# A Nanobody on an FMN Reductase, One Mutation at a Time

## The target and its site

Our target is NtaB, an FMN reductase that uses NADH to reduce flavin. The chain we work with may be just one domain of the protein.

Target sequence: MTLPAFHCPTPSDMRRSMGRFTTGVAIVSADDGTGNPCAMTISSLTSVSLEPPILLVSLTHGSRTTDAVEAGGRFAVSILGSRQEAIARRFATRGGARFEGLPVDLSRSGLPLIPDALAQLECRVHSAHDVGDHRVFYGEVVDMRWRDGTGLAFYSGRFGDFHDFGHDELPWLY

The binder is a nanobody, a single antibody domain with three variable loops: CDR1, CDR2 and CDR3. I number its residues sequentially along the chain, not by an antibody scheme.

Starting nanobody: QVQLQESGGGLVQAGGSLRLSCAASGNISRLFSMGWYRQAPGKEREFVAAISKRGVTLYADSVKGRFTISRDNAKNTVYLQMNSLKPEDTAVYYCASGDPDYWGQGTQVTVSS

In silico complex, binder last:
Amino acid sequence: MTLPAFHCPTPSDMRRSMGRFTTGVAIVSADDGTGNPCAMTISSLTSVSLEPPILLVSLTHGSRTTDAVEAGGRFAVSILGSRQEAIARRFATRGGARFEGLPVDLSRSGLPLIPDALAQLECRVHSAHDVGDHRVFYGEVVDMRWRDGTGLAFYSGRFGDFHDFGHDELPWLY
Amino acid sequence: QVQLQESGGGLVQAGGSLRLSCAASGNISRLFSMGWYRQAPGKEREFVAAISKRGVTLYADSVKGRFTISRDNAKNTVYLQMNSLKPEDTAVYYCASGDPDYWGQGTQVTVSS
């Protein structure tokens, strides 16, 4: 079968093309300053630098979480394991009592972290930039922990798990 | 190192107003956001307000509509305009960075009934 002809992207085309890129799934969380935590599910997590340790998240404009990260200057990241699809779905939609009844771990500064996540990180905002319909935050990682496990994957709008081929590992990709 | 210096505290009658200032100096590139916390005698320190470099704000529920945080980036100074003050607002007010690694020494605000 042949690929369709090249064309200028529509928003739908952009989503379709980017959907070919399998990602992990993470929760970005923050505190709105009133004891009410906020969070959102993302697939936009990227490692930027090892020294100093910097990551990047891209958050939609206008969300409570984006505003809390902006004003507070800090955020937490929980990288989800394969058994945590329900958590990913819970924070992928706006509104509601999303933390009600949900146990959380706390970062050193008191931000909510998802228990049993494969990695839990706390970031100080290094810088932030408006890029189209998102705000991109560069975060310096100031605290972290991790455990072994199988990552939750996101592909073409669907959740799945990672199944490795059993071959030799590479420690890092450029 | 970052230094934060508060000013503007004092004694005021209930219903009155005060304006606090916080001047930042030193390695200010580490200050993405700044804010105010307060601590009343015998109580835990609580969040009051925060503001980012571009002016996005957060407020504690107890001060919304009465307090306004603002920022002058050219002067590296953050302000807290406190209106309709109540005796419950009596506390030491601290300026802090948003990740609150850096703290000022505090300024006393006392609201008499």
């Amino acid at each position: 079968m042949t690929l369709p002809a090249f064309h200028c992207p529509t928003p739908s085309d952009m989503r379709r093309s980017m959907g070919r890129f399998t990602t992990g799934v993470a929760i970005v969380s923050a505190d709105d300053g009133t004891g009410n935590p906020c969070a959102m599910t993302i697939s936009s997590l990227t490692s930027v630098s090892l020294e100093p340790p910097i990551l990047l998240v891209s958050l939609t404009h206008g969300s409570r979480t984006t505003d809390a990260v902006e004003a507070g200057g800090r955020f937490a990241v929980s990288i989800l394991g394969s058994r945590q699809e329900a958590i990913a779905r819970r924070f992928a939609t706006r509104g509601g009592a999303r933390f009600e009844g949900l146990p959380v771990d706390l970062s050193r500064s008191g931000l909510p972290l998802i228990p049993d996540a494969l990695a839990q990180l706390e970031c100080r905002v290094h810088s932030a930039h408006d890029v189209g319909d998102h705000r991109v935050f560069y975060g310096e990682v100031v605290d972290m922990r991790w455990r072994d496990g199988t990552g939750l994957a996101f592909y073409s709008g669907r959740f799945g798990d990672f199944h490795d081929f059993g071959h030799d590992e590479l420690p890092w990709l450029y | 190192q970052v230094q934060l210096q508060e000013s503007g505290g004092g004694l005021v009658q209930a219903g009155g107003s005060l304006r606090l200032s916080c001047a930042a100096s030193g390695n200010i590139s580490r200050l993405f956001s700044m804010g105010w916390y307060r601590q009343a005698p015998g109580k835990e320190r609580e969040f009051v307000a925060a503001i980012s470099k571009r002016g996005v704000t957060l407020y504690a529920d107890s001060v919304k509509g009465r307090f306004t945080i603002s920022r002058d980036n050219a002067k590296n100074t953050v302000y807290l305009q406190m209106n309709s003050l109540k005796p419950e607002d009596t506390a030491v007010y601290y300026c802090a960075s948003g990740d609150p690694d850096y703290w000022g020494q505090g300024t006393q605000v006392t609201v008499s009934s």

One caution covers everything that follows: both the structures and the outcomes come from a prediction model, not from measurements, and real binding may look different.

Now the site. The target offers a helical stretch from D67 to G72, with G73 and R74 just after it. Beside that lie a loop, D31 to T34, and strand residues including R124, V125, S127, A128, D130 and R135. So we have acids, arginines, and small residues such as A71 and G72 that leave little side chain to hold.

In the starting model, CDR2 covers much of the helix. The binder's R54 forms salt bridges with the target's E70 and D130, S52 hydrogen-bonds with E70, and V56 and L58 add packing. In CDR1, F32 lies against E70, G73, V125, S127 and A128, while the S33 side chain hydrogen-bonds to the backbone of A71, G72 and G73. In CDR3, D99 and D101 pair with the target's R124, and the backbone of G98 hydrogen-bonds to R74. Framework residues F47 and D61 rest against G33 and T34.

Each trial starts from the best design so far, which I call the template. A mutation joins the template only if the new design is the better predicted binder.

## Trial 1: I51→M

I51 sits in CDR2 and only grazes the target's A71. The mutation swaps a branched hydrophobic side chain for a longer, more flexible one.

This is a poorer predicted binder, so the template keeps I51. M51 still only grazes A71. Elsewhere, the binder's S33 loses its hydrogen bonds to the backbone of G72 and G73, and V56 no longer packs against D67. Perhaps the longer side chain fits this spot less neatly and unsettles its neighbours.

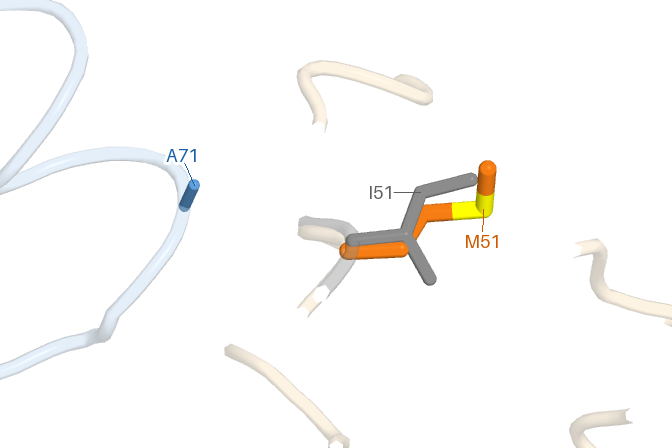
I51→M beside the target's A71, with the old side chain in gray, the new one in orange and the target residue in blue. Here and below, any dashes link polar atoms that lie close in one sampled model; the text counts only contacts that most of the models share.

## Trial 2: R54→M

R54, also in CDR2, forms salt bridges with the target's E70 and D130. It also packs against E70 and R135, although R135 carries the same positive charge. Methionine keeps some length but has no charge.

The modelled interaction gets weaker, and R54 stays. The model does not settle on a placement for the variant, so we have no new contacts to read. The likely reason is the lost charge: methionine cannot form a salt bridge with either acid.

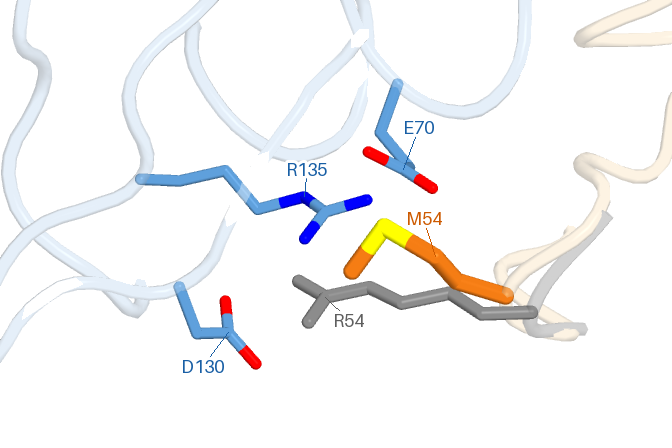
R54→M laid onto the earlier design's pose, near the target's E70, D130 and R135.

## Trial 3: R54→A

The same arginine, with the same partners, now becomes alanine. This removes the charge and nearly all of the side chain.

The mutation is predicted to be severely damaging, and the template is unchanged. Again no reliable placement emerges. Alanine can neither pair with the acids nor fill the space, which may be why it falls further than methionine did.

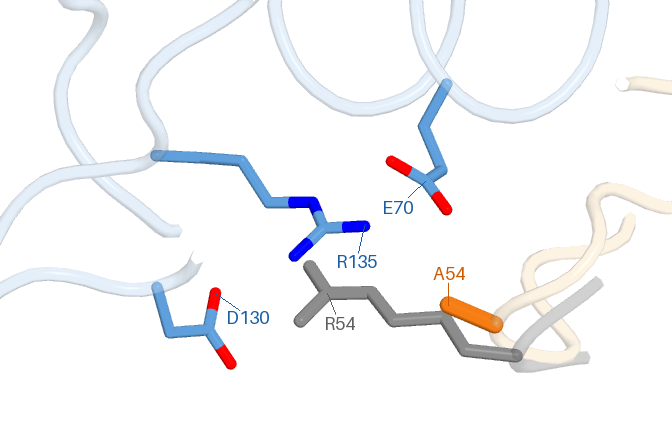
R54→A laid onto the earlier design's pose, near the target's E70, D130 and R135.

## Trial 4: L58→M

L58 is in CDR2 and packs against the target's D32, A68 and A71. Methionine is also hydrophobic, but unbranched and more flexible.

Here predicted affinity rises, and M58 enters the template. Yet the contact list gets shorter: M58 keeps D32 and A71 but not A68, and V56 loses its packing on D67. The contacts therefore don't explain the gain. A flexible side chain may simply suit this surface better.

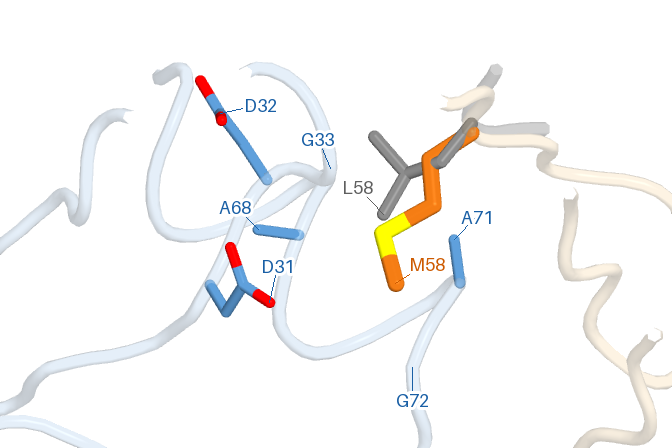
L58→M among the target's D31, D32, G33, A68, A71 and G72.

## Trial 5: S29→D + T57→A

Two mutations come together. S29, in CDR1, has no steady contact with the target, and aspartate gives it a negative charge. T57, in CDR2, grazes the target's A71, and alanine trims it down.

The pair is predicted to strengthen binding, and both changes are carried forward. D29 still has no steady partner, and A57 still only grazes A71. Nothing in the contacts accounts for the improvement, and the trial cannot tell us which mutation deserves the credit.

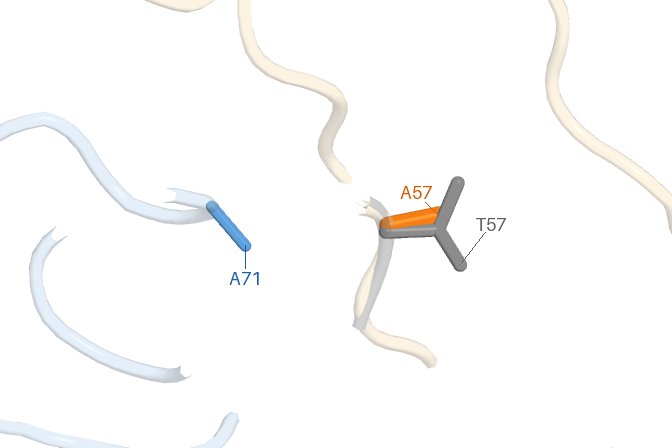
T57→A beside the target's A71.

## Trial 6: R54→K

We return to R54, still bridging the target's E70 and D130 and packing on E70 and R135. Lysine keeps the positive charge but replaces arginine's broad, flat head with a smaller one.

Predicted affinity falls sharply, so R54 remains. The model gives no dependable placement for K54. Since the charge is conserved, charge alone seems not to be enough. Arginine's larger head group, able to engage more than one partner, is a plausible difference.

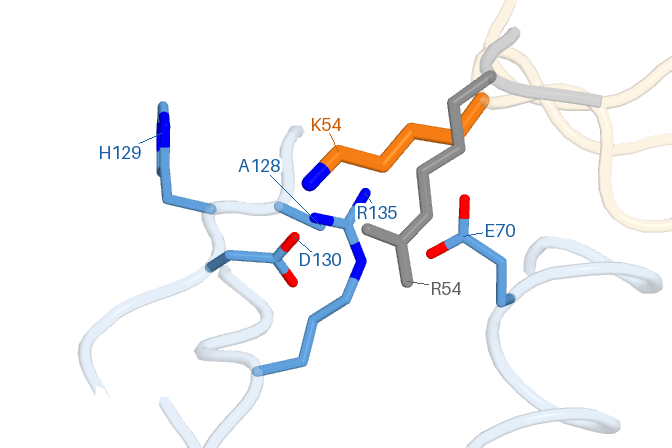
R54→K laid onto the earlier design's pose, near the target's E70, A128, H129, D130 and R135.

## Trial 7: A50→L + Y59→Q

Both residues belong to CDR2. A50 grazes the target's A71, and leucine makes it bulkier. Y59 brushes D32, G33 and T34, and glutamine replaces its aromatic ring with a polar chain.

Together they make a poorer predicted binder, and neither is kept. L50 now packs against G72, while Q59 grazes only G33 and T34. S33 gains hydrogen bonds to the backbone of E70 and G73, but M58 loses its packing on G72. One possibility is that L50 crowds M58, though the two mutations can't be separated here.

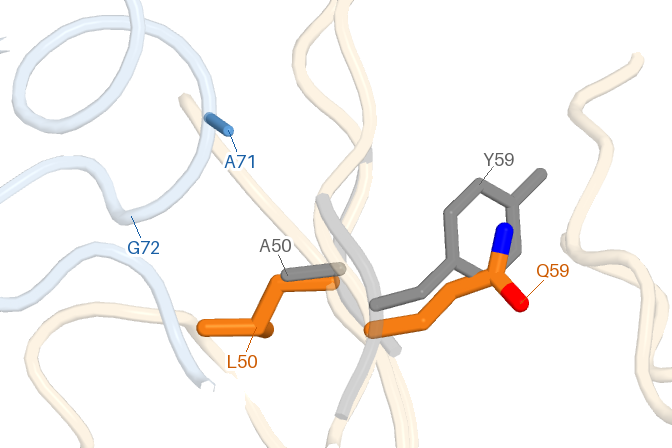
A50→L and Y59→Q, with the target's A71 and G72.

## Trial 8: M58→L

This trial puts the starting leucine back at position 58. In the current template, M58 packs against the target's D32, A71 and G72.

The reversal is predicted to weaken binding by a large margin, so M58 stays. L58 keeps D32 and A71 but loses G72. Meanwhile S33 gains hydrogen bonds to the backbone of G72 and G73, which evidently don't rescue the prediction. Read with trial 4, this supports methionine over leucine here, and it warns us against simply counting contacts.

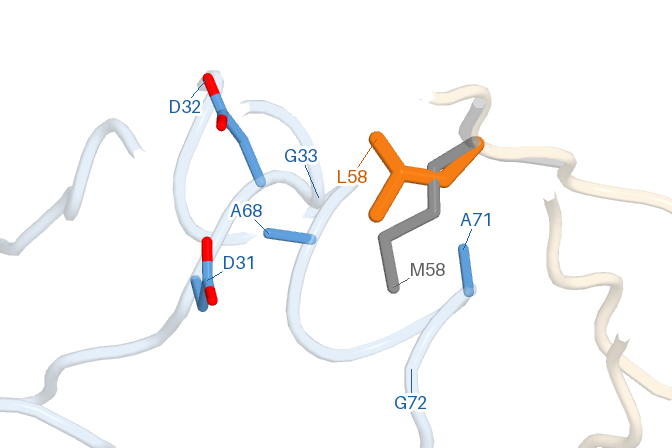
M58→L among the target's D31, D32, G33, A68, A71 and G72.

## Trial 9: V56→L

V56, in CDR2, packs against the target's E70. Leucine is just as greasy, but one carbon larger.

The mutation is predicted to be strongly damaging, and V56 is retained. The model offers no trustworthy placement for L56. Because the hydrophobic character barely changes, size or shape is the natural suspect: this spot may have no room for the extra carbon.

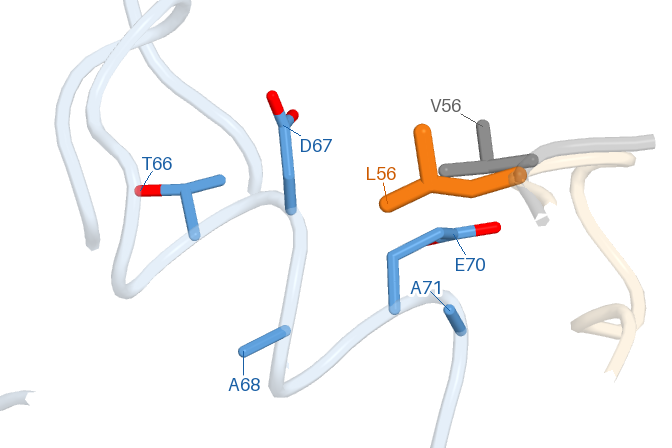
V56→L laid onto the earlier design's pose, near the target's T66, D67, A68, E70 and A71.

## Trial 10: R30→L + S33→A

Both mutations are in CDR1. R30 sits close to the target's R124, a meeting of like charges, and leucine removes that charge. S33 uses its side chain to hydrogen-bond to the backbone of A71, and alanine removes the hydroxyl.

The pair is a far poorer predicted binder, and the template stands. Neither new residue is placed with confidence. Losing the S33 hydrogen bond could well hurt, whereas relieving the R30 repulsion evidently doesn't compensate. Still, the result belongs to the pair.

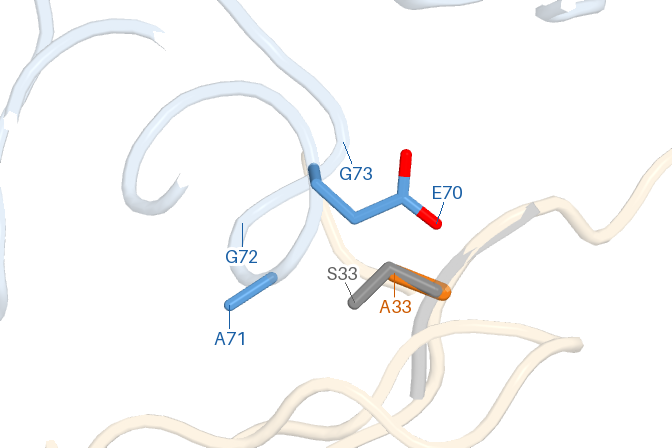
S33→A near the target's E70, A71, G72 and G73.

## Trial 11: R54→W

R54 is tested once more, with its salt bridges to the target's E70 and D130 and its packing on E70 and R135. Tryptophan brings a large aromatic surface and no charge.

The modelled interaction gets much weaker, and arginine holds its place. W54 has no settled position in the model. Bulk, it seems, can't replace a positive charge facing two acids.

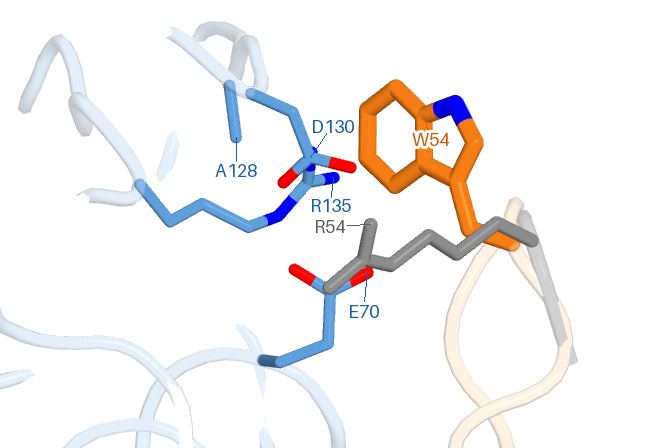
R54→W laid onto the earlier design's pose, near the target's E70, A128, D130 and R135.

## Trial 12: A57→V

A57 came into the template in trial 5 and grazes the target's A71. Valine is larger and branched, close to the original threonine in size.

Predicted affinity falls, and A57 stays. V57 touches A71 as lightly as before. S33 gains a hydrogen bond to the backbone of G72, while M58 loses its packing there. The extra bulk may nudge neighbouring M58. This single change favors a small residue at 57, which fits trial 5 without proving that T57→A drove that gain.

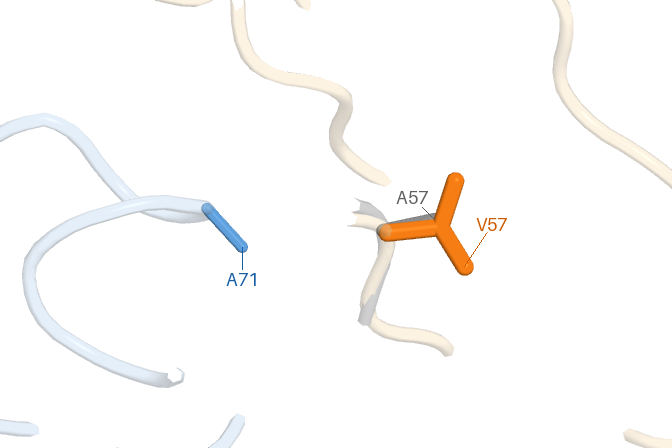
A57→V beside the target's A71.

## Trial 13: S33→W

S33 hydrogen-bonds through its side chain to the backbone of the target's A71. Tryptophan replaces that small polar group with a very large aromatic one.

This is predicted to be severely damaging, and S33 remains. The model finds no convincing placement for W33. With the serine already close to the helix, the likeliest problem is size, along with the loss of the hydroxyl.

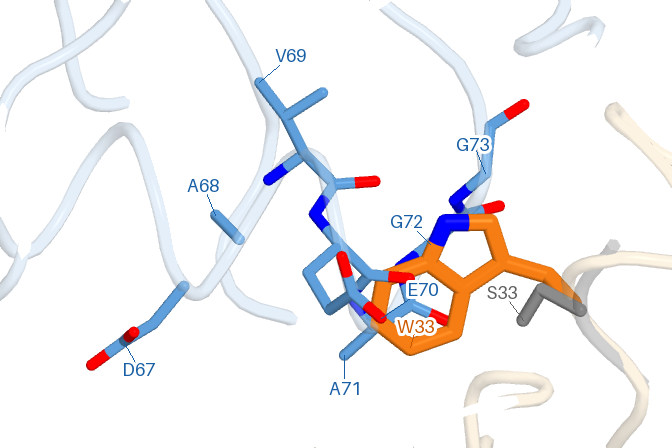
S33→W laid onto the earlier design's pose, near the target's D67, A68, V69, E70, A71, G72 and G73.

## Trial 14: S52→N + D99→N

S52, in CDR2, hydrogen-bonds with the target's E70 and packs against it; asparagine is larger but still polar. D99, in CDR3, forms a salt bridge with R124, and asparagine keeps its approximate size while removing the charge.

Together they are predicted to weaken binding greatly, and neither is adopted. Neither asparagine has a reliable placement. Losing the negative charge opposite R124 is a reasonable suspect, but the change at 52 may contribute as much.

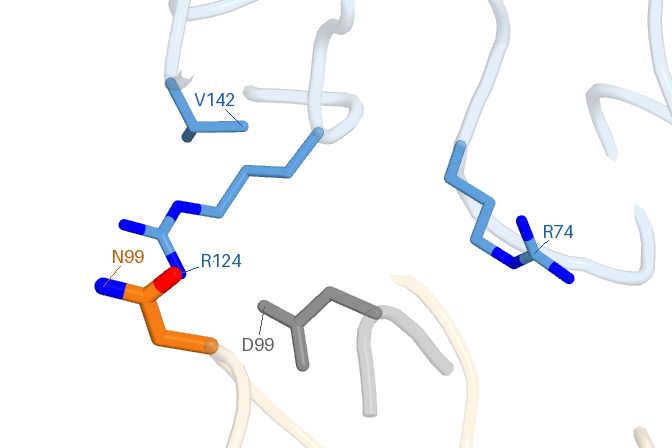
D99→N laid onto the earlier design's pose, near the target's R74, R124 and V142.

## Trial 15: R30→E + D99→S

R30 again sits near the target's like-charged R124, and glutamate reverses its charge. D99 bridges and packs against that same R124, and serine is smaller and neutral.

The double mutant is a poorer predicted binder, so the template keeps both original residues. E30 makes no steady contact with the target, and S99 packs against R74 instead. The new negative charge at 30 does not replace the lost salt bridge, which may explain the drop, though the two effects stay entangled.

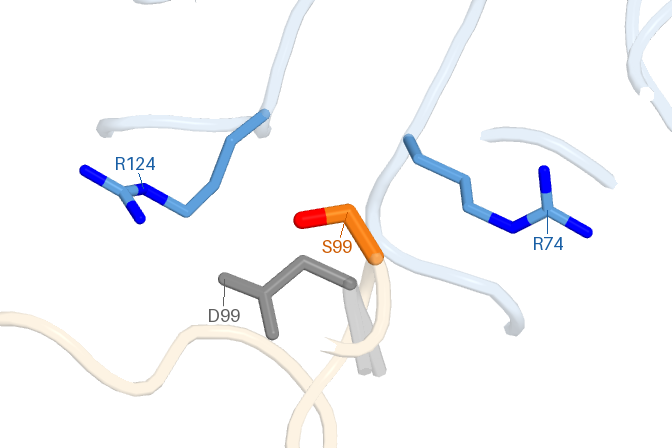
D99→S near the target's R74 and R124.

## Trial 16: P100→L

P100, in CDR3, has no steady contact with the target. Leucine swaps its compact ring for a longer, freely turning hydrophobic side chain.

The mutation is predicted to be advantageous, and L100 joins the template. It now grazes the target's R74 and S109, while M58 loses its packing on G72. The added reach of leucine may help, but such light contacts are only a partial explanation.

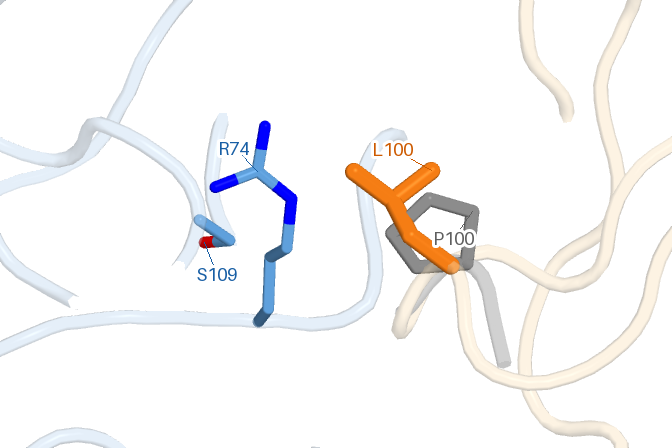
P100→L near the target's R74 and S109.

## Trial 17: G98→K

G98, in CDR3, uses its backbone to hydrogen-bond with the target's R74. Lysine adds a long, positively charged side chain.

Predicted affinity drops steeply, and G98 stays. K98 packs against R74, a residue of like charge. D99 shifts its packing to R74 and loses both its packing and its salt bridge with R124. F32 also loses S127, although S33 now packs on G72. Repulsion and bulk beside R74 plausibly disturb the loop.

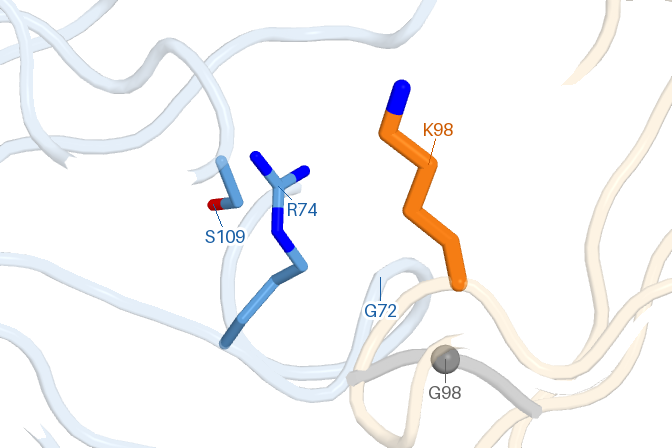
G98→K near the target's G72, R74 and S109.

## The design we end with

The final template carries S29→D, T57→A, L58→M and P100→L, and is predicted to bind far better than the starting nanobody.

Final nanobody: QVQLQESGGGLVQAGGSLRLSCAASGNIDRLFSMGWYRQAPGKEREFVAAISKRGVAMYADSVKGRFTISRDNAKNTVYLQMNSLKPEDTAVYYCASGDLDYWGQGTQVTVSS

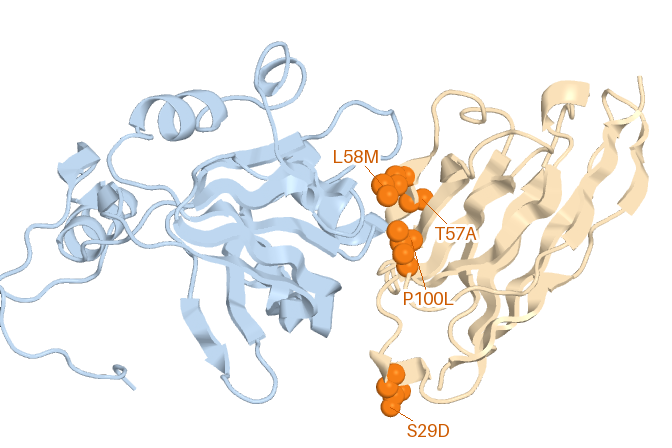
The whole final complex, with the target in pale blue, the binder in pale orange and the side chains that differ from the start as orange spheres.

## What this target wants from a binder

The predictions favor keeping the main anchors and adjusting the residues around them. Position 54 is the clearest case. Facing the target's E70 and D130, it wants arginine: methionine, alanine, lysine and tryptophan all do worse, so neither charge nor bulk alone is enough.

Along the helix, the predictions favor a compact side chain at each of three positions. At 56, valine beats leucine. At 57, alanine beats valine. At 33, serine beats tryptophan, and its hydroxyl probably matters too, though alanine was tried there only alongside a change at 30. Position 58 wants the flexible, hydrophobic methionine rather than leucine, a preference seen in both directions.

Facing the target's R124, a negative charge at 99 looks valuable. Both neutral replacements do worse, but each came with a second mutation, so keep some doubt. The same doubt covers 30, 50, 52 and 59, where no change was tested alone. At 98, near R74, glycine is favored over a bulky positive lysine.

Finally, look beyond direct contacts. Leucine at 100 helps while barely reaching the target, and aspartate at 29 arrives in a favorable pair without touching it. Extra hydrogen bonds from S33 also appear in designs that score worse in the predictions. A longer contact list, then, is not by itself a better predicted binder.